Biochemist: A methionine flanked by a proline and tyrosines marks this site on bacterial ribonuclease HII. Our binder is a nanobody.

The target sequence: MVKKYIIVGVDEAGRGPLAGPVVAAAVIIKEDLLPAYINDSKRLSRDRREKLYLIIKDKASEYGVGIVSPKEIDMINIHNANLLAMKKACESIKGDKKHIFYIDGIFPPKIEGIVKCIKHGDALIPVVSAASIIAKVTRDKIMEDIDKDYPMYNFKNNKGYPTKEHISCLEKYGPCEHHRKTFKPILQL

The starting nanobody: QVQLQESGGGLVQPGSSLRLSCAASGFTFSDHVMHWVRQAPGKGPEWVSIINRNSKLINYATSVKGRFSISRDNPSKTLYLQMNSLRPEDSAVYYCARDIRKGGVPVEELMSKDYRGQGTQVTVSS

The predicted pose of the binder on its target:
Amino acid sequence: MVKKYIIVGVDEAGRGPLAGPVVAAAVIIKEDLLPAYINDSKRLSRDRREKLYLIIKDKASEYGVGIVSPKEIDMINIHNANLLAMKKACESIKGDKKHIFYIDGIFPPKIEGIVKCIKHGDALIPVVSAASIIAKVTRDKIMEDIDKDYPMYNFKNNKGYPTKEHISCLEKYGPCEHHRKTFKPILQL
Amino acid sequence: QVQLQESGGGLVQPGSSLRLSCAASGFTFSDHVMHWVRQAPGKGPEWVSIINRNSKLINYATSVKGRFSISRDNPSKTLYLQMNSLRPEDSAVYYCARDIRKGGVPVEELMSKDYRGQGTQVTVSS
């Protein structure tokens, strides 16, 4: 029996922050199991996003996560780190089936299978929106855990992004082990 | 009843060393970022050092970097400041402070009674 292509949605979270990992997700889920509002995922409240995260994890046929640390980001830069996170997420998808990967953005990871980059794919393609939610919530939980040891930076709320408060903390206390030491505000310290 | 008790100060000559201790009680010491701050007579408070709960983040004011070393022993609920190569300008009352807020805390707020102990006097003079 000839098998059809299995559609995999791929997206990342955390390119812009000054701290924490970049996280990518690859998700296989039937579109009819996703609520219609998932395409508006950037406007979701935290509570709704958390609920969608649980739904996706429960109902996905398969999903994978790729995580690239701040240390590795500093070694290979954020562009290559993002591609590596996506590659890790996609390669965690197992099976003997033919995959077509819908990647949010314009730069494909180097992986086996058919790869289609879709600009704004997280807003246009429900399975890519699902991947964006998995990546975002996974990364947010990592930042909340880091905040327990490093509460002075307020990672629980800013998720490592360069808010005025976060920059002020960097100037006062210096960076921690979770900071991306090659990013410009930190490099200029 | 949160309590912080600094000790180990004294009168010493320039170039000497002192080790300050801060005994903590009434809160879960291991959950808190800790600071040392100091204040000389007639001067504003000066932040000296920070240590996070697992000792992986440690930093110092530029004026003491390389001479002072902060540490903590969570089982004994004690914060330390090793002060080497002391100078007359290091003379001050030294306070340990418990950080109870997220984000950066101004040194003036760390000097409030809710954050710090009673202090220990360090005097460096010939």

How do they meet?

Structural biologist: Every structure and effect here comes from computer prediction, with nothing measured at the bench. Numbering is sequential along each chain, with no antibody scheme; residues named from 147 upward are the target's, the rest the nanobody's. Val33 and Leu57 lie against that methionine, Met152, while CDR2 grips Asp149 and several side chains surround Tyr173. Each variant is built on and compared with the incumbent, the best design so far.

Biochemist: What does Asp99→Met do in CDR3?

Structural biologist: The predicted effect is strongly positive, and this variant becomes the incumbent. Aspartate has no steady partner, whereas methionine rests on the target's Pro151 and Met152. The nanobody's Ile50 also reaches Met152 now. A nonpolar chain probably suits this greasy patch better than a carboxylate.

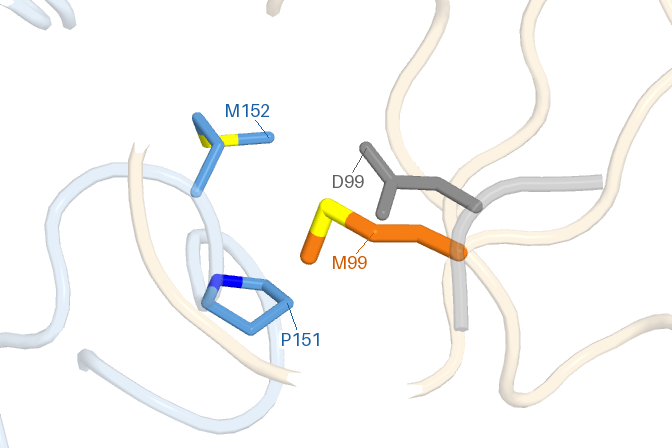
Asp99→Met beside Pro151 and Met152, with the old side chain gray, the new one orange and target residues blue. Each close-up shows one of several predicted models, with close polar atoms joined by dashes; some don't hold up in repeat predictions, and the text doesn't count them.

Biochemist: And Arg53→Lys, in CDR2?

Structural biologist: That has a large negative predicted effect. Arginine lies along Lys148 and Asp149, forming a salt bridge with the latter. With lysine, the nanobody cannot be placed reliably. The charge is unchanged, so arginine's reach or its broad hydrogen-bonding tip may matter.

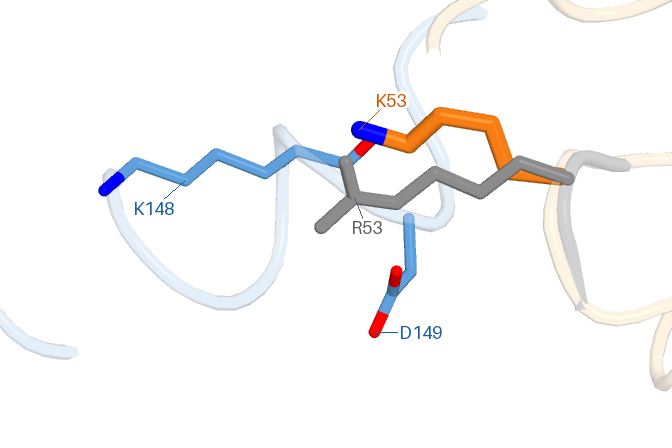
Arg53→Lys laid onto the earlier pose, with target Lys148 and Asp149.

Biochemist: What about Leu57→Trp, in the same loop?

Structural biologist: The predicted effect is negative, by a wide margin. Leucine touches Tyr150, Met152, Tyr153 and Cys176, while tryptophan misses Tyr153. The nanobody's Asn59 also loses its packing against Tyr173, and Lys102 against Pro151. The bulky ring seems to unsettle the fit.

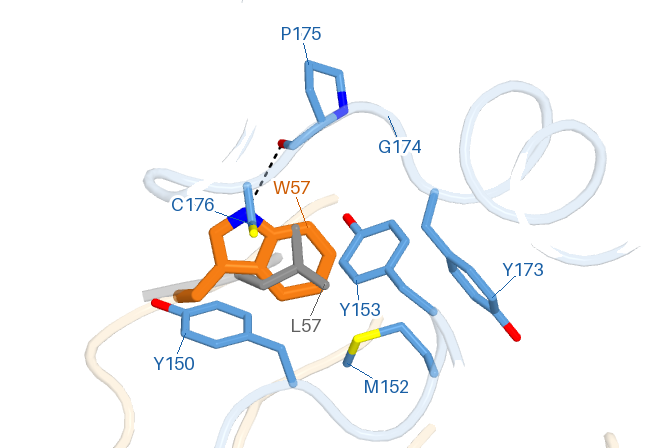
Leu57→Trp among target Tyr150, Met152, Tyr153 and Cys176.

Biochemist: How does Pro106→Ile fare in CDR3?

Structural biologist: Its predicted effect is negative. Proline only grazes Lys172, and isoleucine finds no lasting contact. Elsewhere, Arg101 takes over the Asp147 salt bridge from Lys102, and Pro151 loses both Lys102's packing and Gly103's backbone hydrogen bond. Proline's rigidity may help shape the loop.

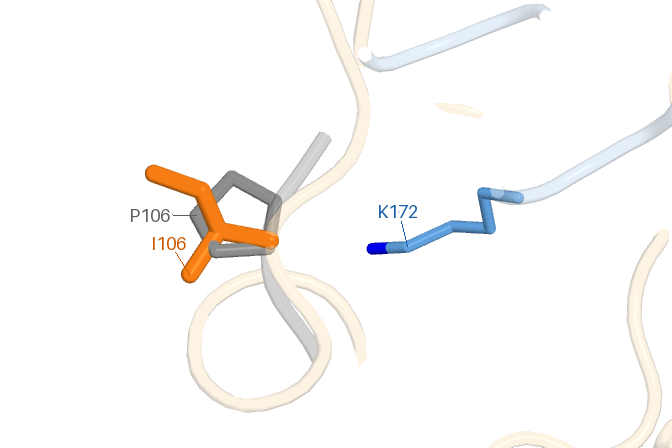
Pro106→Ile near target Lys172.

Biochemist: In CDR1, what comes of Val33→Tyr?

Structural biologist: A strongly negative predicted effect. Valine sits against Pro151 and Met152, and the tyrosine variant yields no trustworthy binding arrangement. There is probably too little room for an aromatic ring.

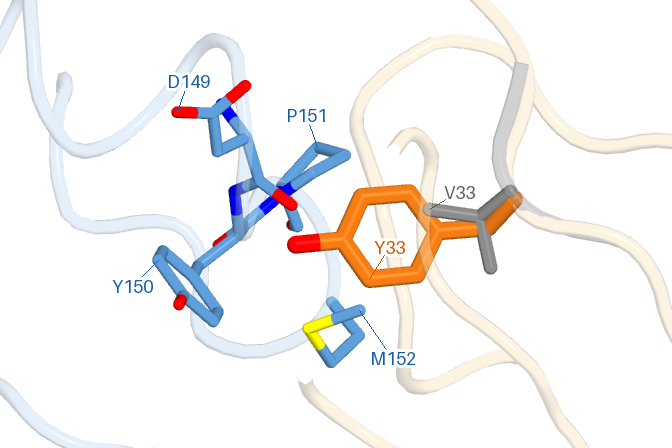
Val33→Tyr laid onto the earlier pose, with target Asp149 through Met152.

Biochemist: And Arg101→Tyr, in CDR3?

Structural biologist: Here the predicted effect is negative. Neither residue touches the target steadily. Neighbouring Lys102 stops resting on Pro151, but the contacts otherwise explain little.

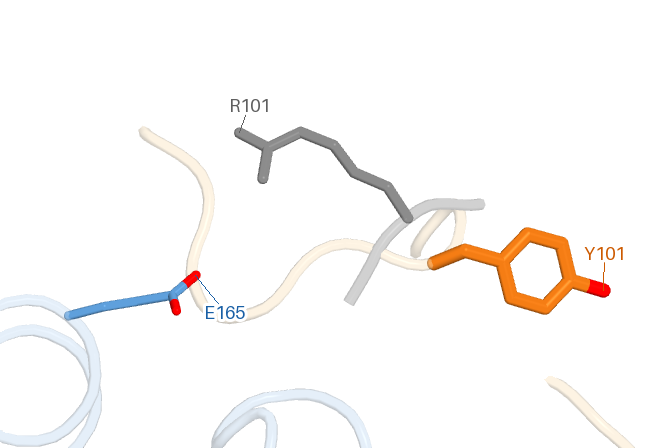
Arg101→Tyr with target Glu165.

Biochemist: What happens with Leu57→Lys?

Structural biologist: The predicted effect is large and negative. Leucine's snug seat gives way to a complex too uncertain to interpret. Perhaps a slender chain with a charged tip cannot reproduce its packing among the tyrosines and Met152.

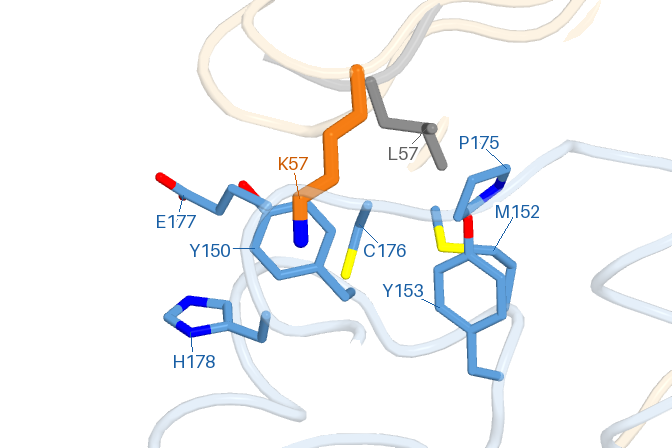
Leu57→Lys laid onto the earlier pose, with target Tyr150, Met152, Tyr153 and Cys176.

Biochemist: Further along CDR2, what about Asn59→Pro?

Structural biologist: This swap has a sharply negative predicted effect. Asparagine leans on Tyr173 and hydrogen-bonds to its backbone. With proline, no dependable placement emerges. Proline cannot supply that side-chain bond, and its ring may also distort the nanobody's backbone.

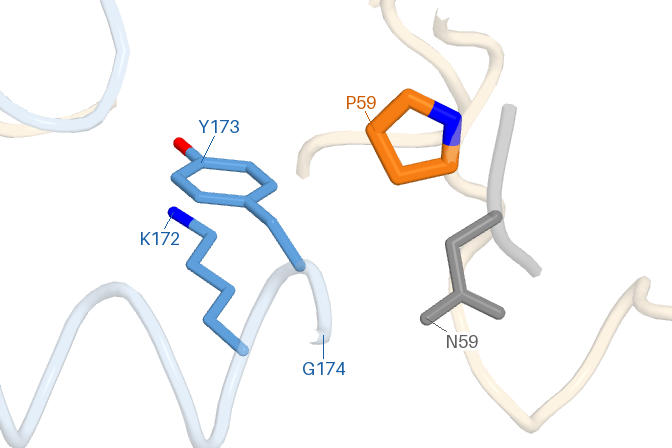
Asn59→Pro with target Lys172, Tyr173 and Gly174.

Biochemist: And Leu57→Gly?

Structural biologist: Its predicted effect is strongly negative too. Of leucine's contacts, only a faint brush with Tyr150 survives. Removing the side chain presumably leaves this nonpolar surface uncovered.

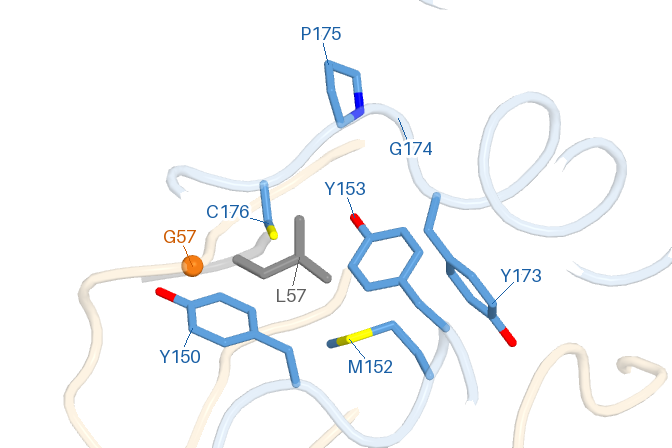
Leu57→Gly among target Tyr150, Met152, Tyr153 and Cys176.

Biochemist: Next door, what does Lys56→Ile do?

Structural biologist: It has a negative predicted effect. Lysine forms a salt bridge with Glu177, whereas isoleucine merely skims Glu177 and Tyr150. The swap seems to give up a charge pair with little packing in return.

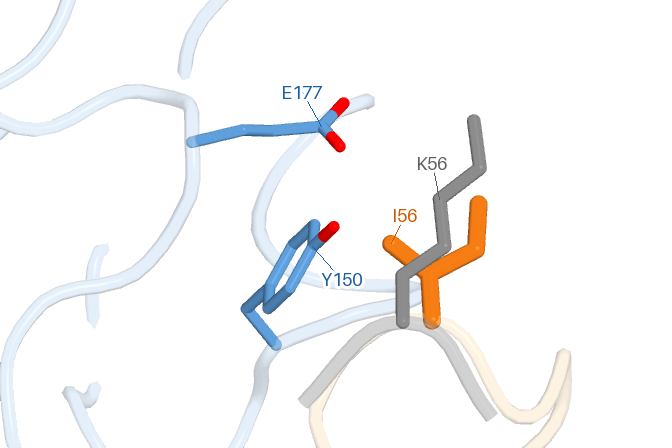
Lys56→Ile near target Tyr150 and Glu177.

Biochemist: How about Gly104→Met, in CDR3?

Structural biologist: The predicted effect is positive, so Met104 joins Met99 in the incumbent. Glycine makes only glancing contact with Met152, Glu165, Cys169 and Tyr173. Methionine settles against Glu165, Cys169, Lys172 and Tyr173, and its backbone hydrogen-bonds to Glu165. Covering this helix face with a flexible chain apparently outweighs losing Val105's backbone hydrogen bond to Lys172.

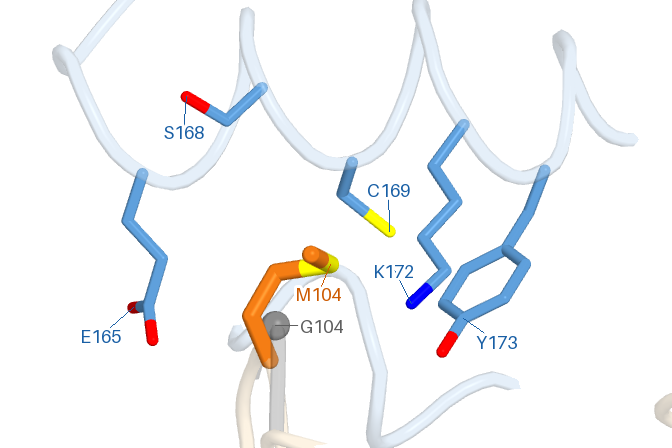
Gly104→Met beside target Glu165, Ser168, Cys169, Lys172 and Tyr173.

Biochemist: What comes of Leu57→Arg?

Structural biologist: A negative predicted effect. Arginine retains leucine's contacts with Tyr150, Met152 and Tyr153, adds Cys176, and hydrogen-bonds to the backbones of Tyr173 and Pro175. Asn59 gains a bond to Lys172's backbone and Lys102 reaches Asn154, although Met104 leaves Cys169. These contacts do not explain the result; partly burying a charge may cost more than the new bonds repay.

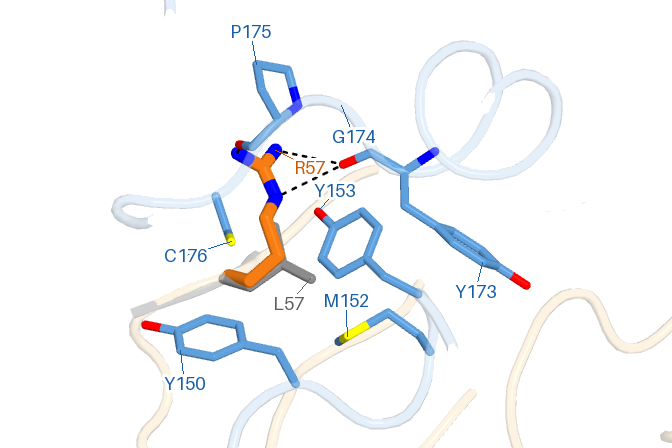
Leu57→Arg with target Tyr150, Met152, Tyr153, Tyr173 and Pro175.

Biochemist: And Asn54→His, also in CDR2?

Structural biologist: The predicted effect is about neutral, and the incumbent stays. Asparagine lightly brushes Asp149 and Tyr150, histidine only Asp149. Met104 gains a backbone hydrogen bond with Met152, without evident benefit.

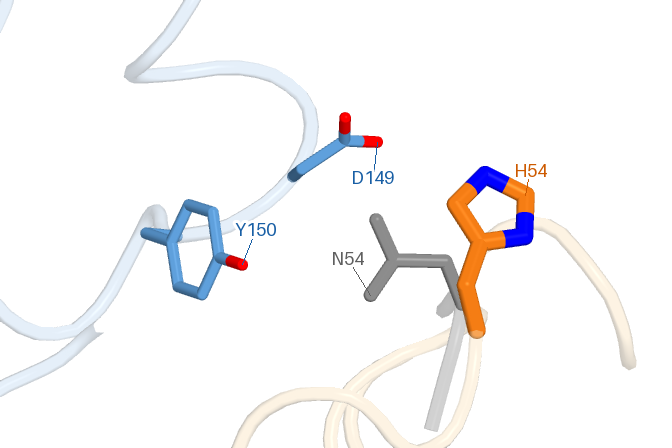
Asn54→His near target Asp149 and Tyr150.

Biochemist: What about Asn54→Glu?

Structural biologist: That one's predicted effect is strongly negative. In place of asparagine's light contacts, glutamate forms a salt bridge with Lys172, but the nanobody shifts on the target and Met104 loses Cys169. Repulsion from Asp149 might disfavor the earlier arrangement.

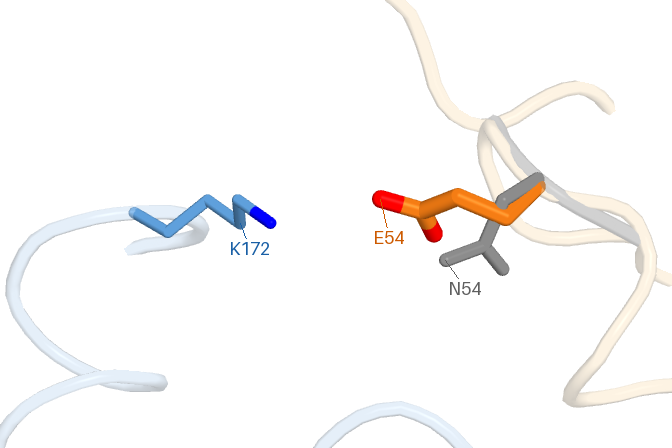
Asn54→Glu with target Lys172, the old binder laid onto the new pose.

Biochemist: In CDR3, how does Lys102→Ser fare?

Structural biologist: Its predicted effect is positive, making it the incumbent. Lysine lies against Asp147 in a salt bridge. Serine hydrogen-bonds to that aspartate instead and nestles against Pro151 and Asn154, while Met104 gains a backbone-to-backbone hydrogen bond with Met152. The shorter side chain may let the loop sit closer.

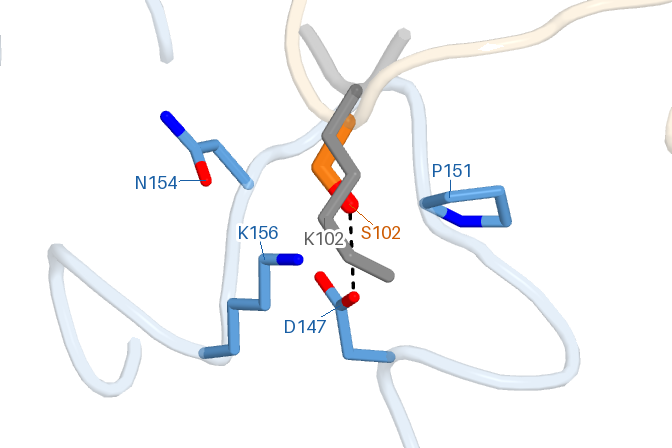
Lys102→Ser beside target Asp147, Pro151, Asn154 and Lys156.

Biochemist: What does Leu57→Ile do?

Structural biologist: It has a large negative predicted effect. Isoleucine keeps Tyr150 and Met152 but trades Tyr153 for Cys176. Although Asn59 gains a bond to Lys172's backbone, Asn52 stops resting on Tyr150, Arg53 no longer lies along Lys148, and Met104 loses its bond with Met152. Branching nearer the backbone seems enough to disturb the wider fit.

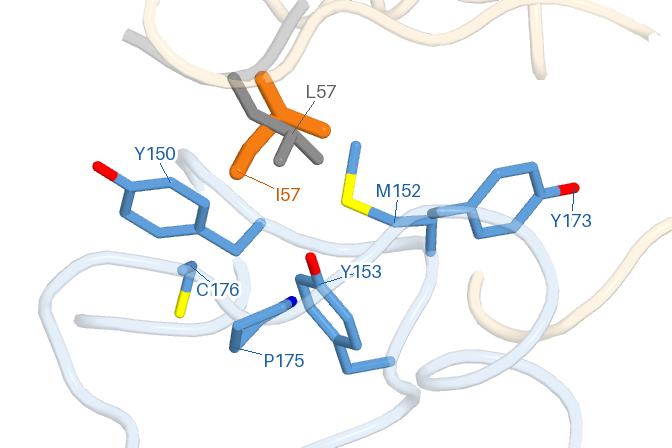
Leu57→Ile among target Tyr150, Met152, Tyr153 and Cys176.

Biochemist: And Val105→Leu, in CDR3?

Structural biologist: The predicted effect is negligible, so valine stays. It grazes Tyr173, while leucine grazes both Lys172 and Tyr173. Neither appears to contribute much packing.

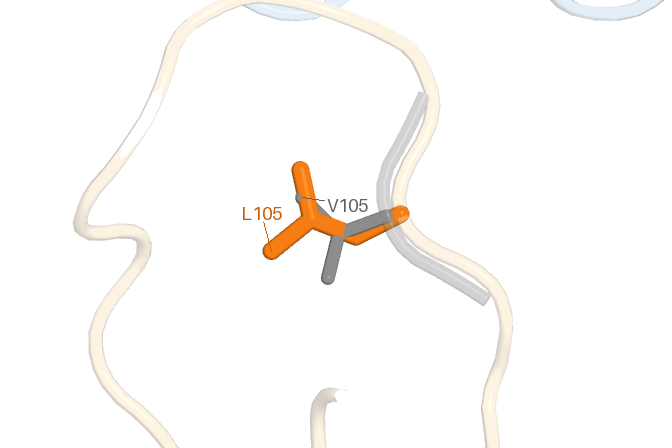
Val105→Leu, with no target residue close enough to be drawn.

Biochemist: Which design comes out best overall?

Structural biologist: The one carrying Asp99→Met, Gly104→Met and Lys102→Ser. Against the start, their combined predicted effect is strongly positive, and the interface is modelled with confidence.

Its sequence: QVQLQESGGGLVQPGSSLRLSCAASGFTFSDHVMHWVRQAPGKGPEWVSIINRNSKLINYATSVKGRFSISRDNPSKTLYLQMNSLRPEDSAVYYCARMIRSGMVPVEELMSKDYRGQGTQVTVSS

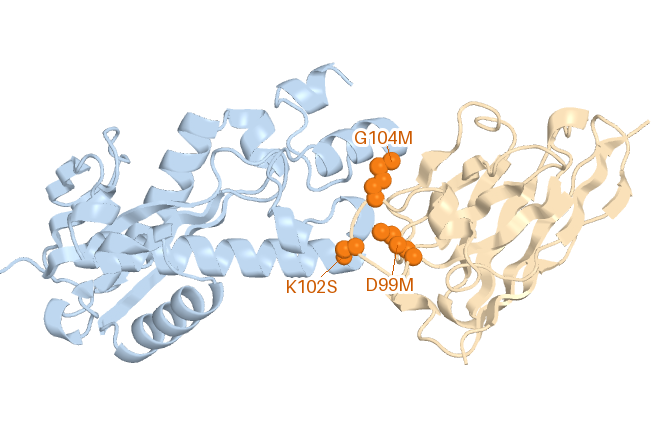
The final complex, with the target pale blue, the nanobody pale orange and the changed side chains as orange spheres.

Biochemist: So what does this target want from a binder?

Structural biologist: The predictions favor well-fitted nonpolar cover over the target's Pro151 and Met152, from a compact Val33 and a flexible Met99. Beside Tyr150 and Tyr153, they prefer Leu57 to every replacement tried, even isoleucine. Trp47, Ile50 and Asn59 surround Tyr173, and Met104 lies along the same helix, against Ser168 and Lys172 in the final model.

Around that core, they favor matched polar partners: Arg53 for Asp149, Lys56 for Glu177, a small hydrogen-bonding Ser102 for Asp147, and Asn59 for Tyr173's backbone. They disfavor an aromatic ring at 33, lysine at 53, an acid at 54 or 99, and proline at 59. They also suggest keeping Arg101 and Pro106, which may support CDR3 while making little contact themselves.